Designing a minibinder against an acylphosphatase-like protein

The target was an acylphosphatase-like domain-containing protein from the TACK group.

Target sequence: MKKKIVLEGEKVNEILYKTFLLEKAESLNLRGLYVKDEDKKVEVFIEGEVLDIGRFTSEVEAGKYGVGAKIVKVEDYYGNVMKLESFYRILVLQYLAKIYDTVKENKY

Starting binder sequence: MARRRRRRRNSAADREILRLLRQLVRALIALGEAEEEGDEERADAIRQEILGLIEPLIRFFRGLGNREIVKFLEIMYNHVARNIEAYRRRQ

Backbone model:
Amino acid sequence: MKKKIVLEGEKVNEILYKTFLLEKAESLNLRGLYVKDEDKKVEVFIEGEVLDIGRFTSEVEAGKYGVGAKIVKVEDYYGNVMKLESFYRILVLQYLAKIYDTVKENKY
Amino acid sequence: MARRRRRRRNSAADREILRLLRQLVRALIALGEAEEEGDEERADAIRQEILGLIEPLIRFFRGLGNREIVKFLEIMYNHVARNIEAYRRRQ
Repeated sequence: MKKKIVLEGEKVNEILYKTFLLEKAESLNLRGLYVKDEDKKVEVFIEGEVLDIGRFTSEVEAGKYGVGAKIVKVEDYYGNVMKLESFYRILVLQYLAKIYDTVKENKY
Repeated sequence: MARRRRRRRNSAADREILRLLRQLVRALIALGEAEEEGDEERADAIRQEILGLIEPLIRFFRGLGNREIVKFLEIMYNHVARNIEAYRRRQ
């Protein structure tokens, strides 16, 4: 099963919120996760078993990470969803590149 | 307007941190390759290397008081450590 979840909130684009989503997807044995940035929104693409997707959606809706994320939309998705570990590597590499540039430019 | 607080960079420390970050990036790429090849022994060795690269980075940014970067690095450390533990349980 594949779903697209649209989340809205002031801090949903933050790297730590994306790592929260990743940790939840991992703990719930989802097979895929991808998070696409929009202004004050993210589109979250997930793949997994029906019950695991339901649990993920419920945990996101509960908003326990403290960022006030609100689910705006949930719909079926028919495209490809990136493997969980592949998205983890991309997310980590993107943030490490940001850290590298910050140190190189002495902006820390 | 512009203020300043001109602080001399510690360029030796900065160069060391940049080197560690480059090594960490290379290790993450190599880990992905090992995992795709099913080379679990090499993947485990690289995971151990990654933990060793993260530790001095945590110390550096903790010393600067950068809580956001420290929190990210700790999340990364814990993810890798969980994968090491999972591998050990299969041995």

The structures and binding effects described here, however plausible, were computed and not measured.

The first round put glutamate in place of the binder's Leu24 and arginine in place of its Lys71. Predicted binding stayed about level, and the starting design was retained. Glu24 still lay against target Leu96, while position 71, on the third helix, traded packing against target Leu16 for a salt bridge with target Glu23.

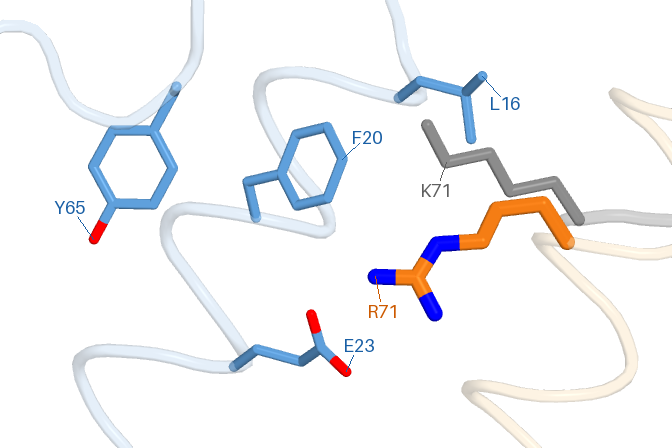
Arginine (orange) in place of binder Lys71 (gray), with target Leu16, Phe20, Glu23 and Tyr65 in blue. The close-ups each come from a single predicted structure, whose polar contacts are dashed; the text goes by what most predictions agree on, which may be fewer bonds.

Following a change to aspartate in place of Leu18, the binder was predicted to hold the target far less tightly. From the first helix, leucine had touched target Tyr100, Val103 and Lys104. Aspartate reached only Tyr100, and its new hydrogen bond there probably could not repay the lost packing and the cost of partly burying a charge.

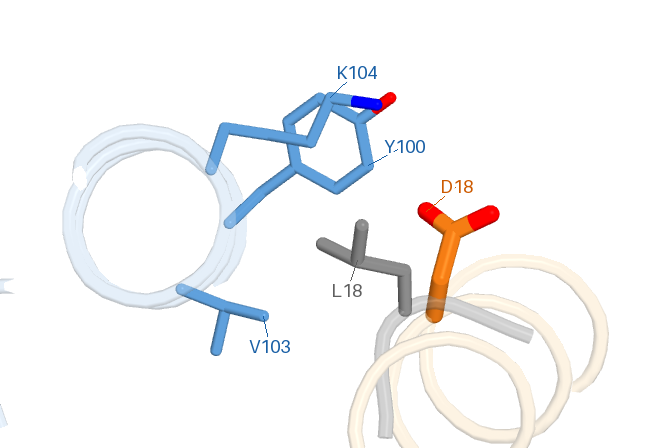
Aspartate in place of binder Leu18, with target Tyr100, Val103 and Lys104.

Given tryptophan in place of Leu18 and serine in place of Met76, expected binding was greatly diminished. No reliable arrangement of the complex emerged. Tryptophan may have been too bulky beside target Tyr100, or serine too small and polar to cover target Val92 as methionine had.

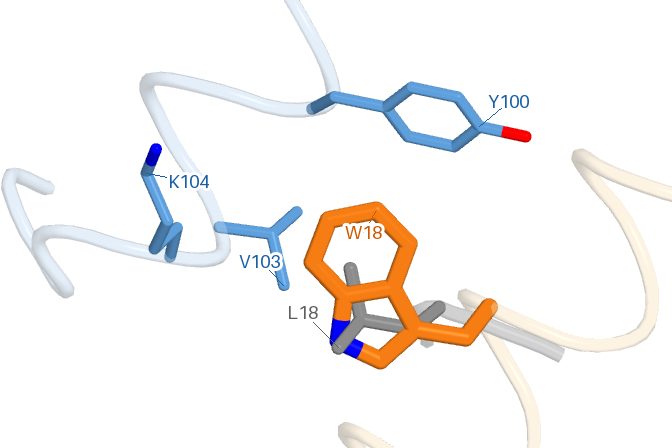
Tryptophan in place of binder Leu18, with target Tyr100, Val103 and Lys104.

With isoleucine in place of Phe61 and leucine in place of Phe72, predicted binding fell steeply. Position 61, on the second helix, kept target Ile99 but lost Val103. Phe72, on the third, had spanned target Val92, Tyr95, Leu96 and Ile99, whereas leucine met Leu91 and Val92. The smaller side chains apparently covered this hydrophobic surface less well, though their separate effects were unknown.

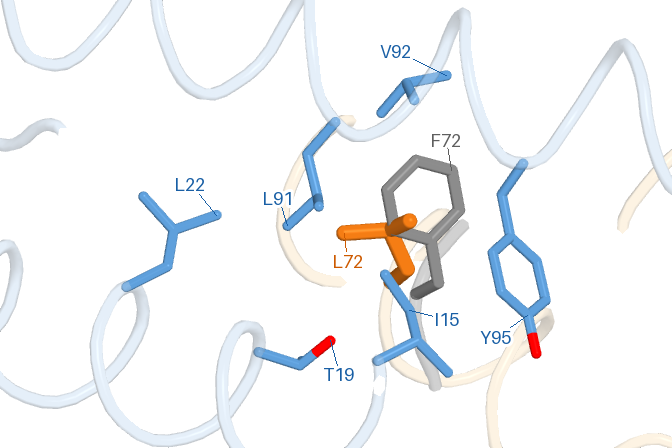
Leucine in place of binder Phe72, with the old binder laid onto the new pose, among target Leu91, Val92 and Tyr95.

After methionine was put in place of Leu21 and leucine in place of Ile69, the modelled binder bound far less tightly. Position 21 added target Leu96 to its contacts with Ile99 and Tyr100, and position 69 added target Tyr95 to Ile99. Binder Phe72, however, lost target Ile99, which suggested that the new shapes disturbed a close fit.

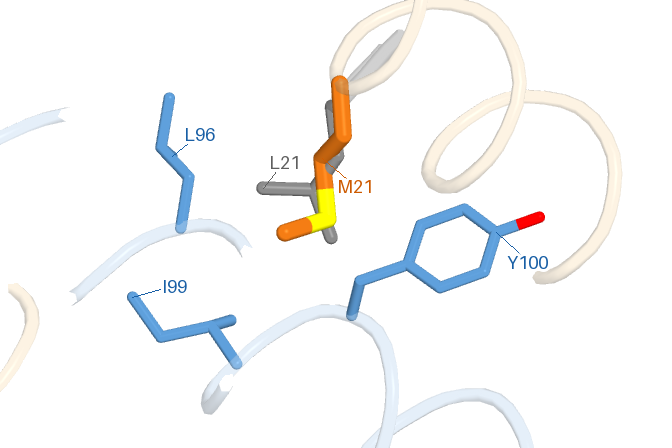
Methionine in place of binder Leu21, with target Leu96, Ile99 and Tyr100.

Given isoleucine in place of Val80, expected binding was essentially unaltered. Both side chains only grazed target Tyr88 from the third helix, so the extra carbon presumably had little to act on.

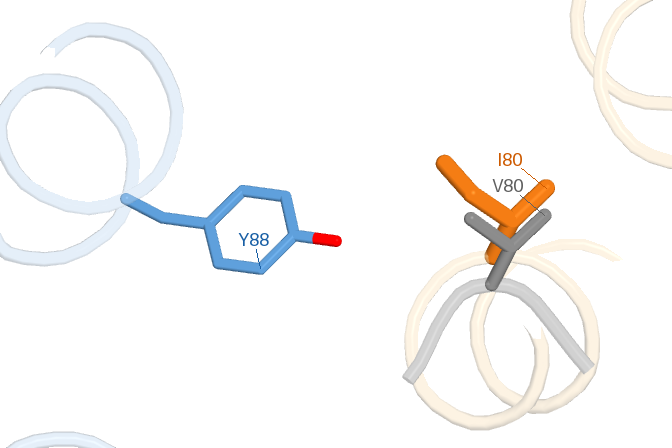
Isoleucine in place of binder Val80, with target Tyr88.

With tyrosine in place of Leu18, computed binding dropped sharply. Tyrosine stayed against target Tyr100 and Val103, but exchanged packing against target Lys104 for a hydrogen bond to its backbone, and binder Phe72 lost target Ile99. Together with the aspartate result, this suggested that leucine's nonpolar shape mattered more here than an added hydrogen bond.

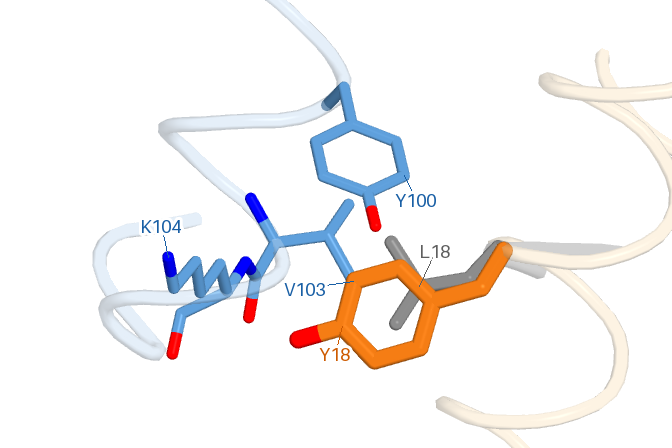
Tyrosine in place of binder Leu18, with target Tyr100, Val103 and Lys104.

Following a round with proline in place of Leu21 and valine in place of Glu36, the binder was predicted to bind much more loosely. Proline kept target Tyr100 but lost Ile99, the binder shifted, and its Arg22 let go of target Tyr100. Position 36 had no lasting contact in either form, so distortion of the first helix by proline seemed the likelier cause.

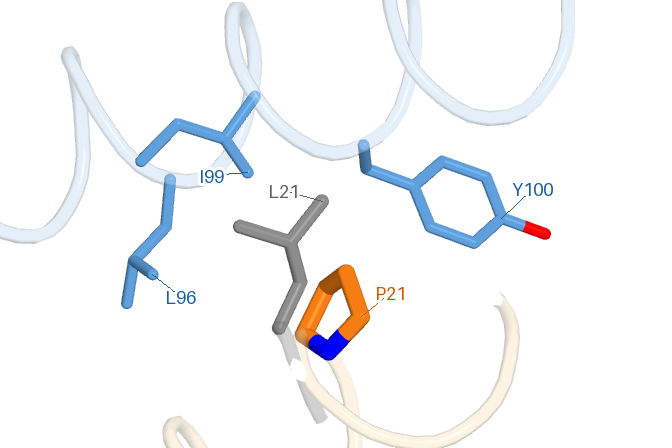
Proline in place of binder Leu21, with target Leu96, Ile99 and Tyr100.

Given methionine in place of Leu64 and serine in place of Glu68, expected binding was much the same. Methionine, also hydrophobic, took over leucine's contact with target Tyr108. Serine, like glutamate before it, merely brushed target Leu16 and Tyr95.

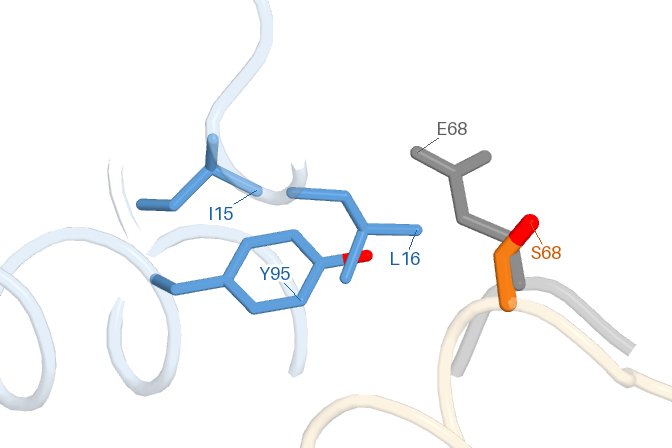
Serine in place of binder Glu68, with target Ile15, Leu16 and Tyr95.

With glutamine in place of Leu21 and asparagine in place of Phe72, predicted binding went far down. The binder could not be placed on the target with confidence. Both original residues had covered the surface around target Ile99, and polar amides were probably poor partners for that hydrophobic patch.

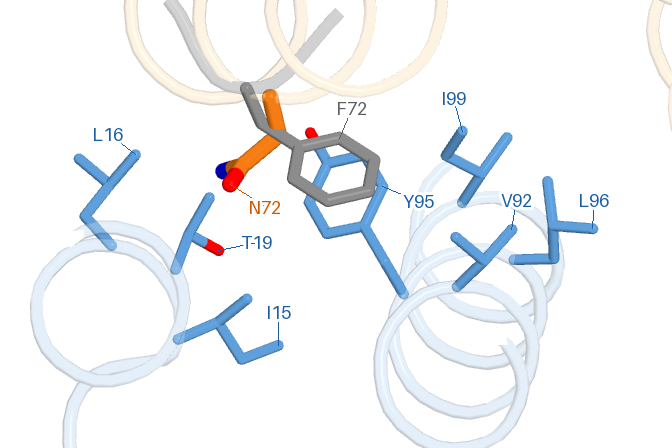
Asparagine in place of binder Phe72, with target Val92, Tyr95, Leu96 and Ile99.

After threonine was put in place of Ile75, the binder was predicted to bind about as tightly as before. Threonine preserved the contact with target Thr19 and added packing and a hydrogen bond with target Glu23, to no evident advantage. No change had yet been kept, so the starting sequence remained the best design so far.

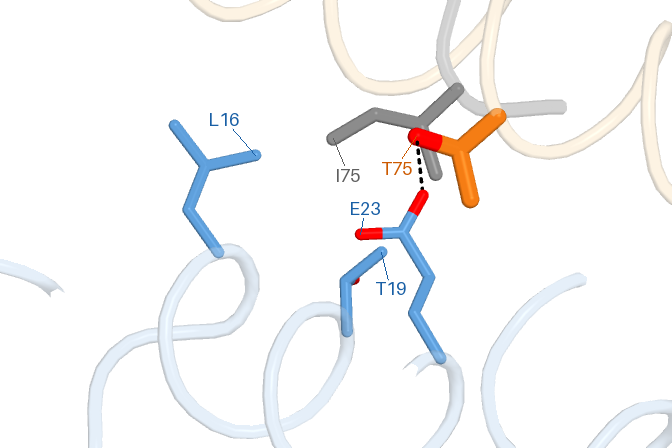
Threonine in place of binder Ile75, with target Leu16, Thr19 and Glu23.

Given arginine in place of His79, expected binding was improved, and the change was carried forward. Histidine, on the third helix, had hydrogen-bonded to target Glu26 and Glu85. Arginine formed salt bridges with both and still rested against target Tyr88. Its long, positively charged side chain probably suited this acidic site better. Elsewhere, binder Glu68 and Phe72 gained target Ile15, although Phe72 lost target Ile99 and binder Arg82 lost its salt bridge to target Glu26.

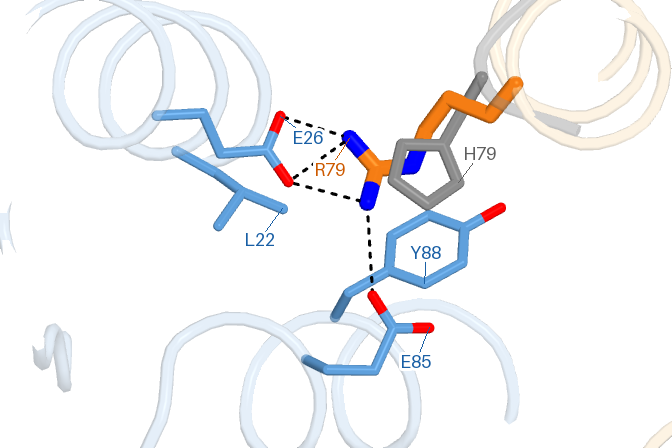
Arginine in place of binder His79, with target Leu22, Glu26, Glu85 and Tyr88.

With glutamate in place of Asp14 and methionine in place of Asn66, predicted binding rose above that of the Arg79 design, and both changes were kept. Binder Glu14 retained aspartate's contact with target Val103 and its hydrogen bond to target Tyr108, but no longer packed against that ring. Met66 now did so, from a loop where asparagine had made no stable contact. Binder Arg8 and Asn10 gained hydrogen bonds to target Asn106 and the Val103 backbone, respectively, while binder Ile17 and Phe60 lost their contacts. This end of the target may have been better enclosed, but neither change could be credited alone.

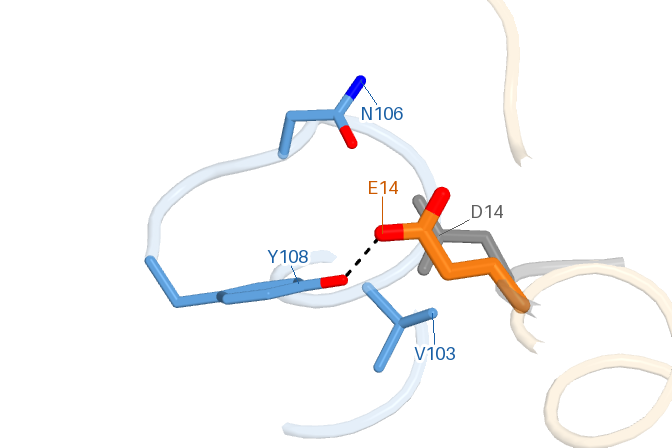
Glutamate in place of binder Asp14, with target Val103, Asn106 and Tyr108.

Following a round with isoleucine in place of Leu24 and lysine in place of Arg82, the modelled binder bound about as tightly as the best design so far, which stayed as it was. Isoleucine only skimmed target Leu96, and lysine gave up arginine's faint contact with target Glu26. Neither contact seemed to contribute much.

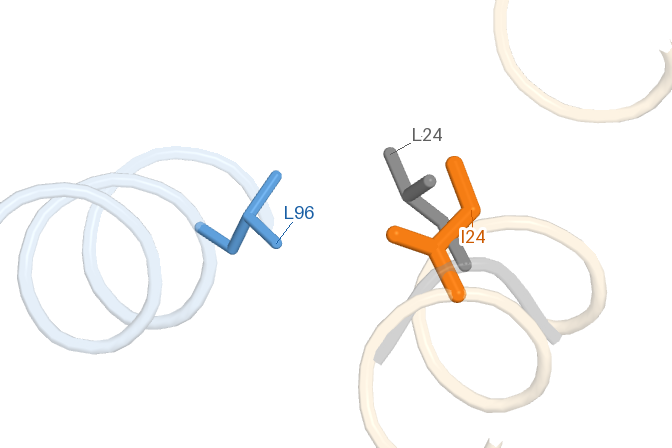
Isoleucine in place of binder Leu24, with target Leu96.

Given asparagine in place of Lys71, expected binding was diminished, and the change was dropped. Lysine had lain against target Leu16, whereas asparagine found no consistent partner, and binder Glu68 lost a hydrogen bond to target Tyr95. Since arginine had been tolerated alongside another change, this position appeared to need a long side chain, a positive charge or both.

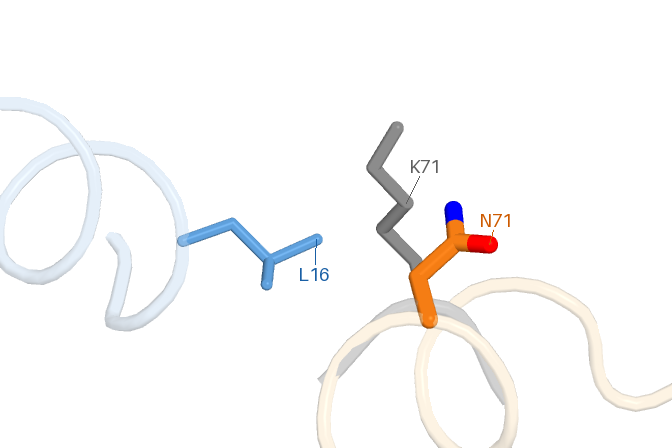
Asparagine in place of binder Lys71, with target Leu16.

With phenylalanine in place of Arg79, computed binding fell heavily, so arginine stayed. The ring touched target Glu26, Leu84, Glu85 and Tyr88, but the salt bridges were gone. It probably shielded the glutamates from water without offering the polar partner that histidine or arginine had supplied.

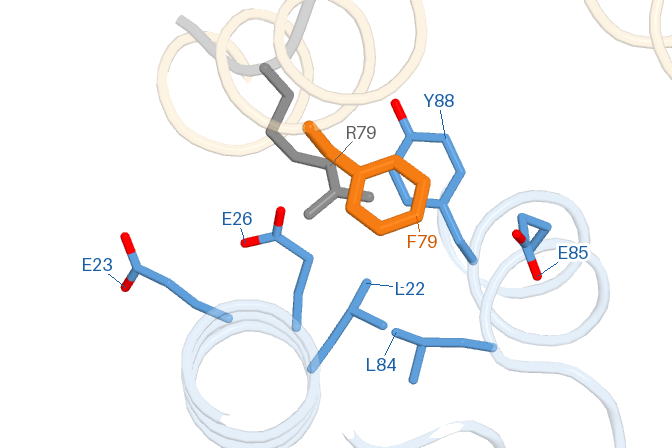
Phenylalanine in place of binder Arg79, with target Glu26, Leu84, Glu85 and Tyr88.

The best design overall carried glutamate in place of Asp14, methionine in place of Asn66 and arginine in place of His79. It was predicted to bind far better than the starting design, through a confidently modelled interface.

Final binder sequence: MARRRRRRRNSAAEREILRLLRQLVRALIALGEAEEEGDEERADAIRQEILGLIEPLIRFFRGLGMREIVKFLEIMYNRVARNIEAYRRRQ

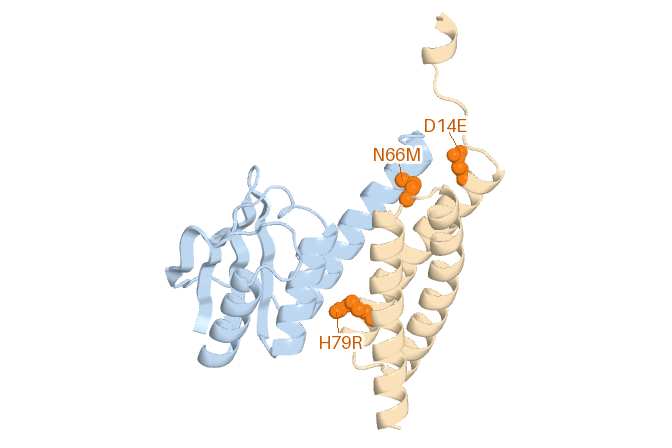
The final complex, with the target in pale blue, the binder in pale orange and the changed side chains as orange spheres.

Overall, the predictions favored a closely fitted hydrophobic face against the target helix from Val92 to Lys104. Leucine at binder position 18 had the most direct support, while the evidence for Leu21, Phe61, Ile69 and Phe72 came from paired changes. Around this core they favored arginine at 79 to meet target Glu26 and Glu85, a long basic residue at 71, and binder Glu14 together with Met66 beside target Tyr108. Binder positions 24, 64, 68, 75, 80 and 82 tolerated the replacements tried. The predictions argued against aspartate or large rings at 18, a short amide at 71 and a nonpolar ring at 79. Less directly, they also warned against smaller or polar side chains in the core and proline within the first helix.